# Side-chain swaps in a minibinder against natural cytotoxicity triggering receptor 3

The target was natural cytotoxicity triggering receptor 3 from Leptobrachium leishanense.

Target sequence: MKFLSLLLSLIVSQSRMVNATVGDSVTLECNYTINSSINITLGWYKWYRHLLHGDEVSNTTGYYKGRVSMASPSDFIEKASASITLHNLNISDTGMYVCEVNINEIISGHGNGTFLNVTGETIGLFSEGICHIDCKNSRNRQIVFHFVV

Starting minibinder: MREMVKRMPEEERKRFLFARAKRFLAENFKRSGTFLDTEPASDGRAYYVPFMASDGPLILNLPV

Folding the sequences together gives this model.
Amino acid sequence: MKFLSLLLSLIVSQSRMVNATVGDSVTLECNYTINSSINITLGWYKWYRHLLHGDEVSNTTGYYKGRVSMASPSDFIEKASASITLHNLNISDTGMYVCEVNINEIISGHGNGTFLNVTGETIGLFSEGICHIDCKNSRNRQIVFHFVV
Amino acid sequence: MREMVKRMPEEERKRFLFARAKRFLAENFKRSGTFLDTEPASDGRAYYVPFMASDGPLILNLPV
């Protein structure tokens, strides 16, 4: 029985929530800790939208293409950081983001997820008929719903 | 080996490092992949070698 091998653990820590504004950039923090003195020789990390193993947050493909800055290789190995920065935020970026880390192909872990809350500029709510006309005539404006109450 | 790599021209250093990385990955992890066309960063003890495998990007901490 190899009970001692069950003591190797990887802890992945993420912030619970982050607020940001449309058009800004935000860092989604992810750090890992290994409970032993093993050398980190090979590793990877991934970020998923919504849930673990869901849609991958990638700078090279998909919805986030061109909007992601990844942790550098040295930050990942030396600083145990798998943090990413998401740029040019949209309201639709609001949601859960999960960080997963693998070390030496022997241990994996994931965080509990970060809820990113992206809020925008105020959008004036016009009456339904007028909004259609005004929205088309006001190309530089957005309609923002604020729940005042 | 460390001192020899530091004295090489940049292109020769990249070829040498990537050959070492390829062998190290195959022997120790049964992995292969495509390396970036830039010299990996180093902290003096190791090189941080990013590469793309069939299942995604990985980072190798290759000893000097």
């Amino acid at each position: 029985m190899k009970f001692l091998s069950l003591l190797l653990s990887l802890i992945v820590s993420q912030s619970r929530m982050v607020n940001a504004t449309v058009g800004d950039s935000v860092t989604l923090e992810c750090n890992y800790t290994i409970n032993s003195s093993i050398n980190i020789t090979l590793g990877w990390y991934k970020w998923y939208r919504h849930l673990l193993h869901g849609d991958e947050v990638s700078n090279t493909t998909g919805y986030y293409k061109g909007r992601v800055s990844m942790a550098s290789p040295s930050d990942f190995i030396e600083k145990a950081s798998a943090s990413i920065t998401l740029h040019n935020l949209n309201i639709s970026d609001t949601g859960m983001y999960v960080c997963e880390v693998n070390i030496n192909e022997i241990i994996s872990g994931h965080g509990n997820g970060t809820f990113l809350n992206v809020t925008g500029e105020t959008i004036g709510l016009f009456s339904e008929g007028i909004c259609h006309i005004d929205c088309k005539n006001s190309r530089n404006r957005q309609i923002v719903f604020h729940f005042v109450v | 080996m460390r001192e020899m790599v530091k004295r090489m021209p940049e292109e020769e250093r990249k070829r040498f490092l990537f050959a070492r990385a390829k062998r190290f990955l195959a022997e120790n992890f049964k992995r292969s992949g495509t390396f970036l066309d830039t010299e990996p960063a180093s902290d003096g003890r190791a090189y941080y070698v990013p590469f793309m495998a069939s299942d995604g990007p990985l980072i190798l901490n290759l000893p000097v």

All structures and binding outcomes here were predicted by computer, not measured.

## Leu25 to Ile

The first design put isoleucine in place of Leu25, in the binder's second helix. The starting binder had no reliable pose on the target, so none of its residues had assignable contacts. The interaction was predicted to suffer, and the pose stayed uncertain. Isoleucine branches close to the backbone, which may have suited the helix less well.

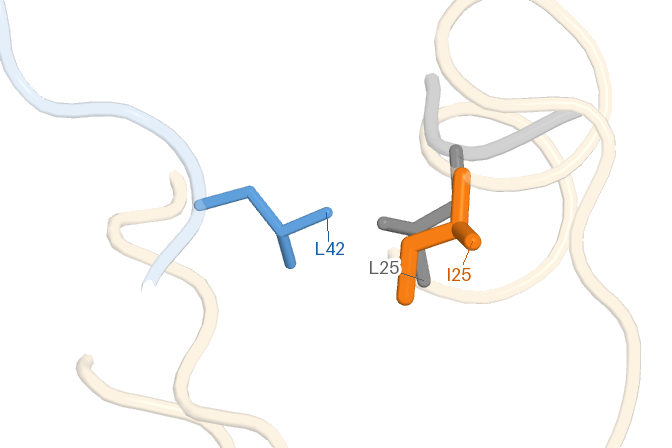
Isoleucine (orange) in place of Leu25 (gray), with the target's Leu42 (blue). Each close-up shows one of several predicted models, with close polar atoms joined by dashes; the description keeps to bonds found in a majority of the models.

## Arg31 to Met

Methionine went in place of the binder's loop residue Arg31. Predicted affinity fell relative to the current lead, still the starting sequence. The swap removed a positive charge, but without a dependable pose no lost partner could be identified.

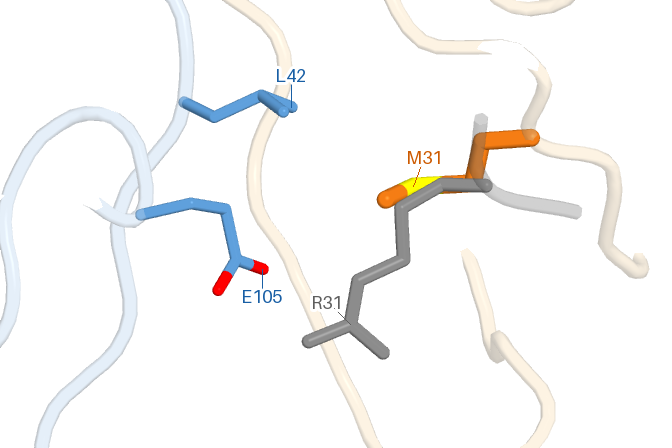
Methionine at 31, with target Leu42 and Glu105.

## Phe29 to Glu, Arg31 to Ile, Leu58 to Ile

This design had glutamate in place of helical Phe29, and isoleucine in place of both Arg31 and Leu58, the latter in the third strand. It was dropped as a weaker predicted binder. Its placement remained unresolved, and no swap could be singled out.

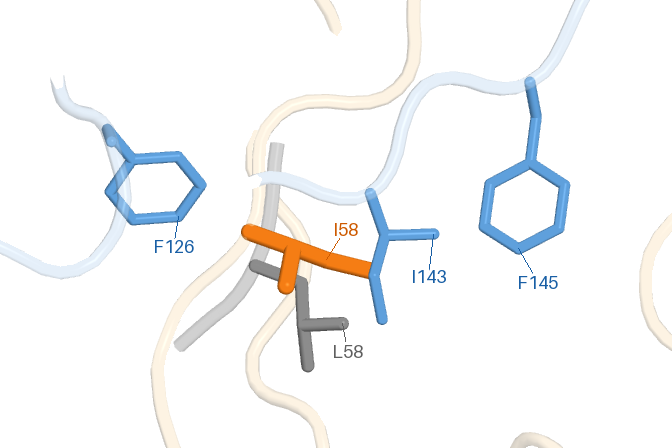
Isoleucine at 58, with target Phe126, Ile143 and Phe145.

## Phe24 to Ser, Leu60 to Trp, Asn61 to Trp

Serine went in place of Phe24 in the second helix, and tryptophan in place of Leu60 and Asn61 in the third strand. Recognition of the target was expected to deteriorate. Even two large aromatic rings produced no credible docking.

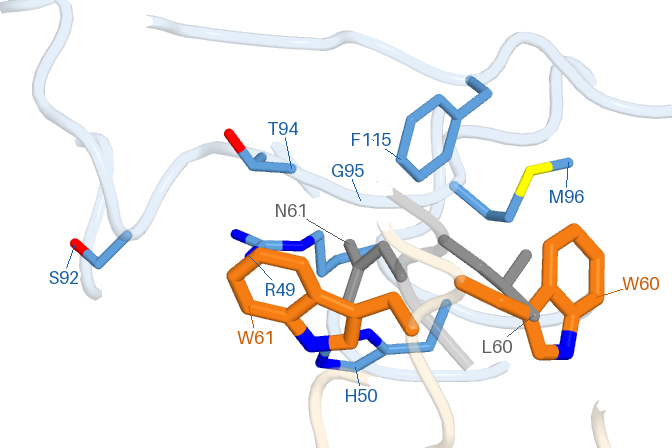
Tryptophans at 60 and 61, with target residues including Arg49, His50, Met96 and Phe115.

## Asp43 to Glu, Tyr48 to Ile, Leu60 to Arg

Next came glutamate in place of loop residue Asp43, isoleucine in place of Tyr48 in the second strand, and arginine in place of Leu60. Computed affinity decreased against the current lead. There were no trustworthy contacts to explain why.

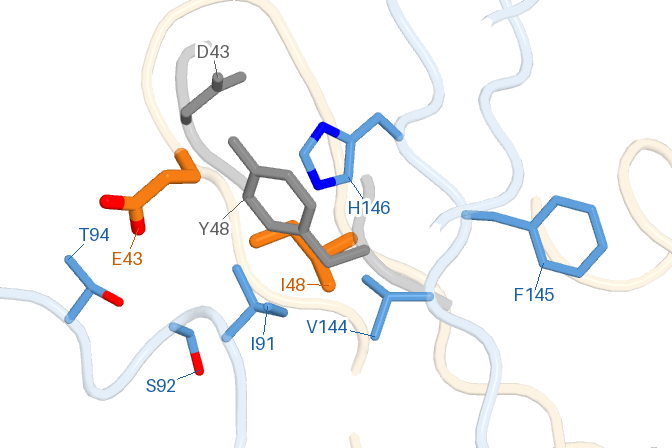
Isoleucine at 48 and glutamate at 43, with target residues including Ile91, Phe145 and His146.

## Leu60 to Lys

With only lysine in place of Leu60, the design was expected to fall short of the current lead. It too lacked a settled pose, though the result suggested that a positive charge was a poor substitute for leucine here.

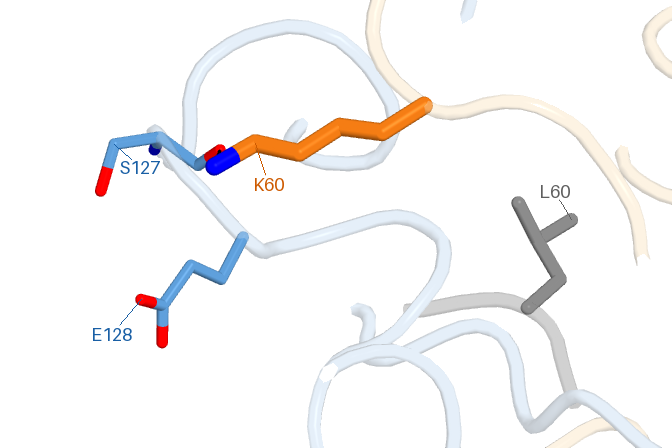
Lysine at 60, with target Ser127 and Glu128.

## Asp55 to Lys, Ile59 to Arg, Leu60 to Ile

Lysine went in place of loop residue Asp55, arginine in place of Ile59 in the third strand, and isoleucine in place of Leu60. The modelled interaction suffered. This stretch became much more positive, but no binding site emerged to test that explanation against.

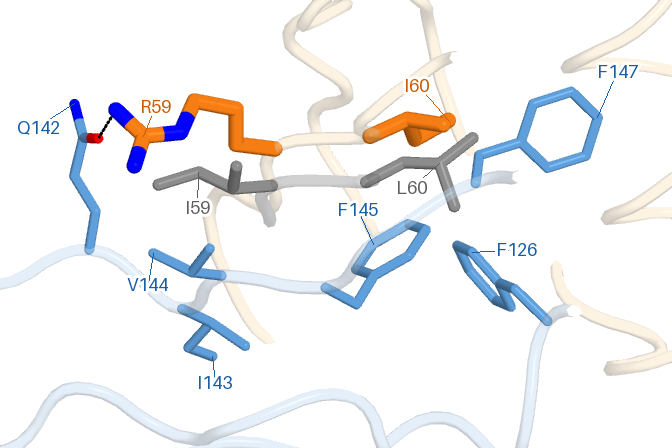
Arginine at 59 and isoleucine at 60, with target residues including Phe126, Ile143 and Phe145.

## Phe29 to Leu, Pro57 to Ser, Leu60 to Lys

This design combined leucine in place of Phe29, serine in place of Pro57 in the third strand, and lysine in place of Leu60. Predicted affinity fell, with the pose still in doubt. The lysine had already fared poorly alone, so little could be learned about the other swaps.

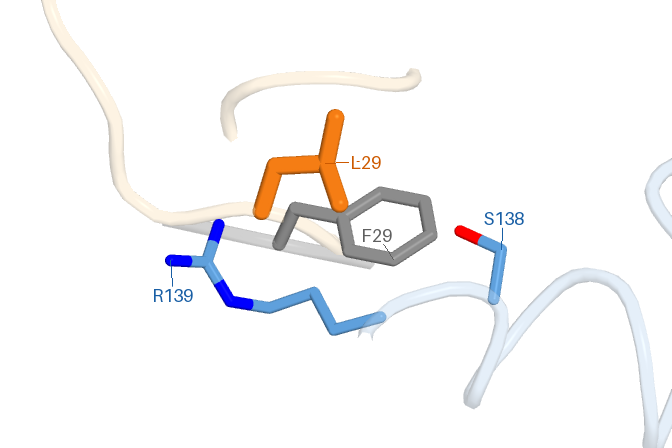
Leucine at 29, with target Ser138 and Arg139.

## Leu58 to Phe, Ile59 to Glu, Leu60 to Tyr

Three consecutive strand residues changed: phenylalanine in place of Leu58, glutamate in place of Ile59 and tyrosine in place of Leu60. The design was discarded for weaker computed binding. Two rings flanking an acid gave it no definite footing on the target.

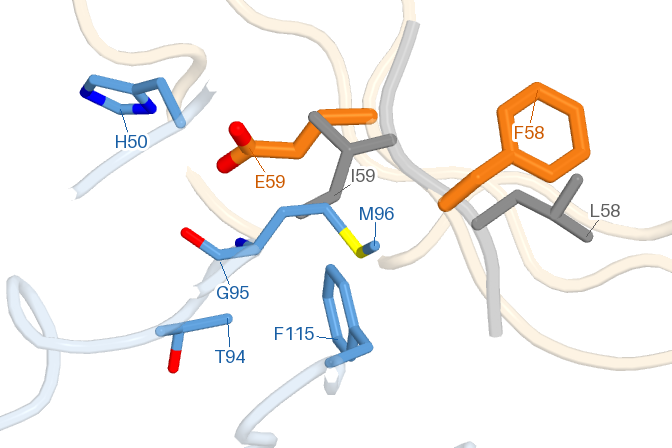
Glutamate at 59 and phenylalanine at 58, with target residues including His50, Met96 and Phe115.

## Asp55 to Phe

Phenylalanine in place of Asp55 traded a small, charged loop residue for a hydrophobic ring. Recognition was predicted to worsen. Aspartate often stabilizes turns, which might have mattered, but the docking was too uncertain to tell.

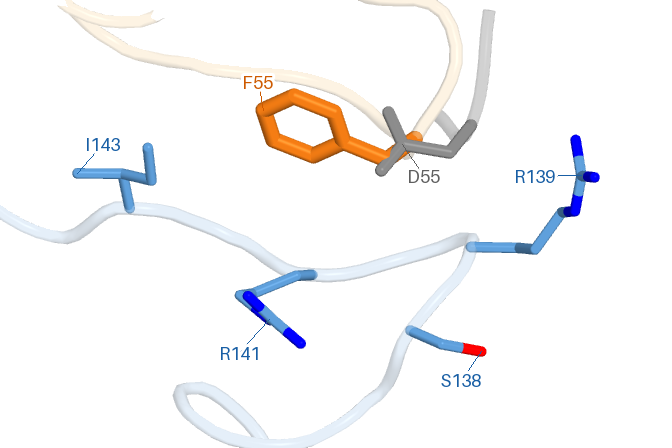
Phenylalanine at 55, with target Ser138, Arg139, Arg141 and Ile143.

## Phe29 to Lys, Arg31 to Leu, Pro57 to Ala

Here lysine went in place of Phe29, leucine in place of Arg31 and alanine in place of Pro57. Modelled affinity decreased relative to the current lead. With three swaps and no firm pose, the cause stayed open.

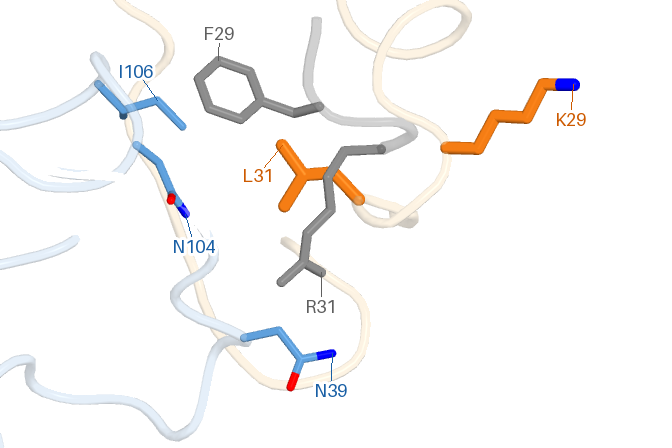
Lysine at 29 and leucine at 31, with target Asn39, Asn104 and Ile106.

## Ala26 to Lys, Leu58 to Tyr, Asn61 to Pro

This design had lysine in place of helical Ala26, tyrosine in place of Leu58 and proline in place of Asn61. It was expected to bind less well than the current lead, and its position was unreliable. Proline lacks the backbone NH used in strand pairing, one possible liability among the three swaps.

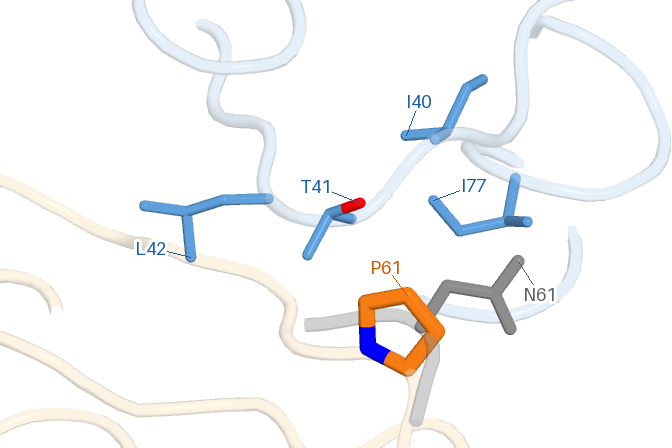
Proline at 61, with target Ile40, Thr41, Leu42 and Ile77.

## Asp43 to Gln, Phe51 to Ala, Asn61 to Asp

Glutamine went in place of Asp43, alanine in place of Phe51 in the second strand, and aspartate in place of Asn61. The predicted interaction weakened. Losing the ring may have cost some packing, though no convincing pose confirmed it.

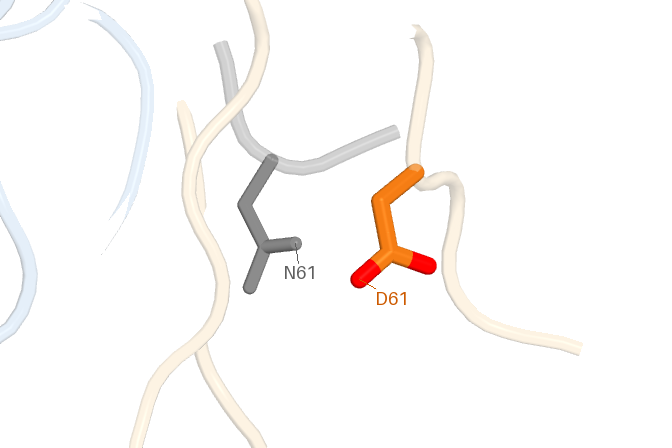
Aspartate at 61, with no target residue near enough to draw.

## Leu25 to Met

Methionine in place of Leu25 offered a more flexible hydrophobic side chain. Computed affinity fell, and the pose remained ambiguous. Since unbranched methionine and branched isoleucine both lost, leucine's particular shape may have mattered.

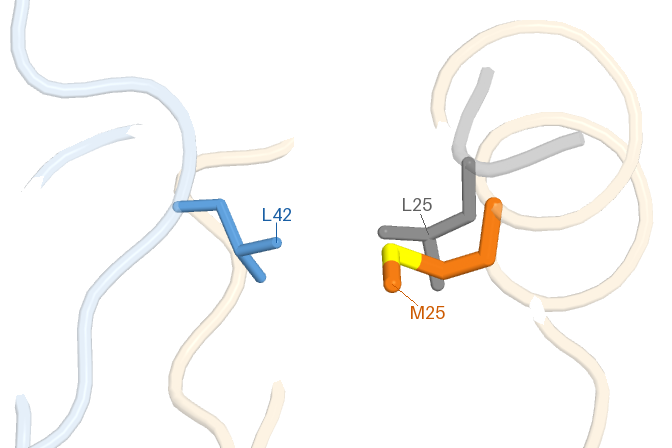
Methionine at 25, with target Leu42.

## Pro57 to Leu

Leucine went in place of Pro57, which had no assignable contacts at the beginning of the binder's third strand. This design was a keeper, predicted to bind far better, and it became the current lead.

A credible pose appeared, yet Leu57 only grazed the target's Trp44, too little to explain the gain. Removing proline may have freed the strand to lie along the target, with leucine's bulk possibly helping. Serine and alanine here had not rescued earlier designs, but both had come with other swaps, including the loss of Phe29.

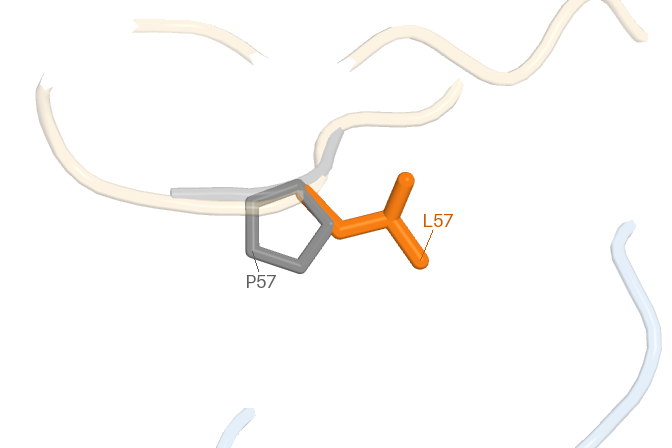
Leucine at 57, with no target residue near enough to draw.

## Leu58 to Arg

On the new lead, arginine went in place of Leu58, which packed against the target's Leu42 and Trp44. Recognition was expected to deteriorate, so leucine stayed.

Arg58 still lay against Trp44, but it lost Leu42 and brought its positive charge near the target's Lys46. Poorer hydrophobic packing and charge repulsion probably both contributed.

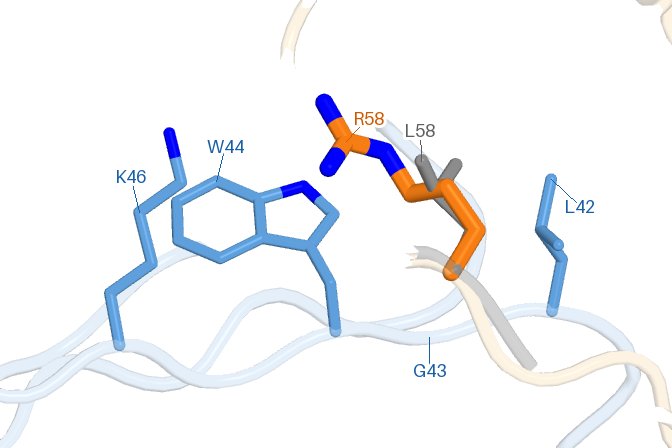
Arginine at 58, with target Leu42, Gly43, Trp44 and Lys46.

## Phe29 to His, Phe51 to Ile, Leu60 to Gln

This design put histidine in place of Phe29, isoleucine in place of Phe51 and glutamine in place of Leu60. Phe29 had nestled against the target's Thr41, Leu42, Asn104 and Glu105, while Phe51 touched Leu42 and Leu60 touched Thr41. Predicted affinity decreased sharply, and the current lead stood.

The reliable pose vanished. All three swaps altered the hydrophobic cover over Thr41 and Leu42, two by adding polarity, which likely undermined a shared anchor. Their separate effects were unknown.

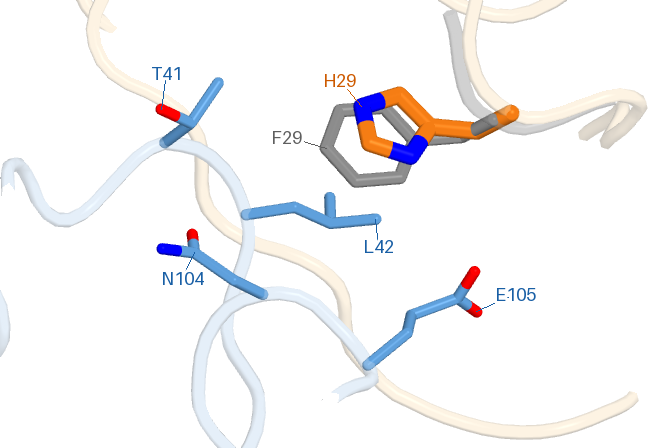
Histidine at 29, overlaid on the earlier pose with target Thr41, Leu42, Asn104 and Glu105.

## Phe24 to Met, Tyr48 to Leu, Leu60 to Met

Methionine went in place of Phe24 and Leu60, both of which rested on the target's Thr41, and leucine in place of Tyr48. That tyrosine packed against the target's Pro73, Ser74, Ile77 and Glu78 and hydrogen-bonded to Glu78. The design was expected to surpass the current lead by a wide margin, and all three swaps were carried forward.

The swapped residues' contacts did not explain this. Met24 only brushed Thr41, Met60 lightly touched Thr41 and Leu42, and Leu48 kept three of tyrosine's partners but lost Glu78. Elsewhere, however, the binder's Leu25 settled onto target Leu42, and its Glu39 packed against Pro73 and hydrogen-bonded to the Ser74 backbone. The binder may have reseated itself more favorably overall.

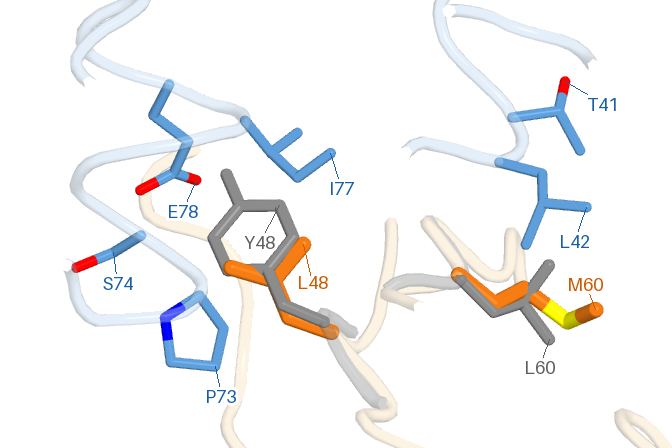
Leucine at 48 and methionine at 60, with target Thr41, Leu42, Pro73, Ser74, Ile77 and Glu78.

## Leu48 to Tyr, Pro50 to Glu, Met60 to Leu

Tyrosine returned in place of Leu48 and leucine in place of Met60, while glutamate went in place of Pro50 in the second strand. Leu48 had contacted the target's Pro73, Ser74 and Ile77, Pro50 had rested on Pro73, and Met60 had skimmed Thr41 and Leu42. The interaction was predicted to benefit, and this design took the lead.

Tyr48 recovered its packing and hydrogen bond with Glu78, Leu60 sat firmly on Thr41 and Leu42, and Glu50 kept the Pro73 contact. The binder's Glu39 added a hydrogen bond to Ser74, although its Asn61 no longer packed on Ile77. The restored hydroxyl and snugger leucine plausibly helped, as might removing another strand proline, but none was tested alone.

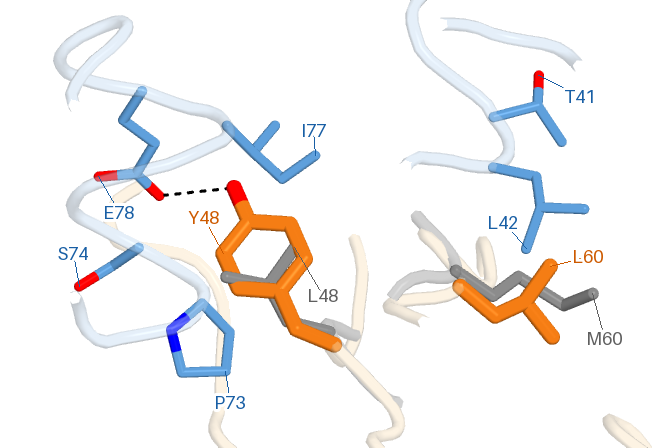
Tyrosine at 48 and leucine at 60, with target Thr41, Leu42, Pro73, Ser74, Ile77 and Glu78.

## What this target wanted from a binder

That last design was the best overall, with a confidently modelled interface and far better predicted binding than the start. It retained methionine in place of Phe24, glutamate in place of Pro50 and leucine in place of Pro57.

Final minibinder: MREMVKRMPEEERKRFLFARAKRMLAENFKRSGTFLDTEPASDGRAYYVEFMASDGLLILNLPV

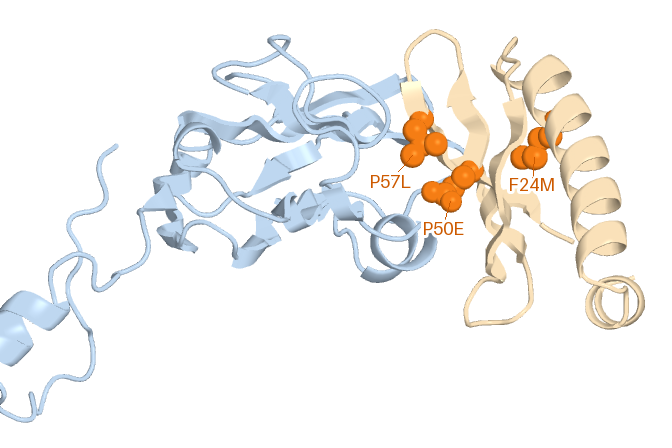
The final complex, with the target pale blue, the binder pale orange and side chains that differ from the start as orange spheres.

The predictions favored hydrophobic side chains around the target's Thr41, Leu42 and Trp44, supplied by the binder's Leu25, Phe29, Phe51, Leu58 and Leu60. They also favored a third strand able to pair with the target: binder Ile59 and Asn61 made backbone hydrogen bonds with target Gly43 and Thr41, respectively. Leucine at 57, the only swap that improved predicted binding alone, probably supported that arrangement.

The target's helix from Pro73 to Glu78 took a mix of packing and hydrogen bonding. Binder Ile59 covered Pro73, Phe76 and Ile77, Tyr48 offered both a ring and a hydroxyl, Glu39 bonded to Ser74, and Ser42 bonded to Glu78. Elsewhere, binder Arg31 formed a salt bridge with target Glu105, and the backbone of binder Asp55 hydrogen-bonded to target Lys46.

The predictions argued against proline at binder position 57, a positive charge at 58 near the target's Lys46, lysine at 60, and making the hydrophobic cluster over Thr41 and Leu42 more polar.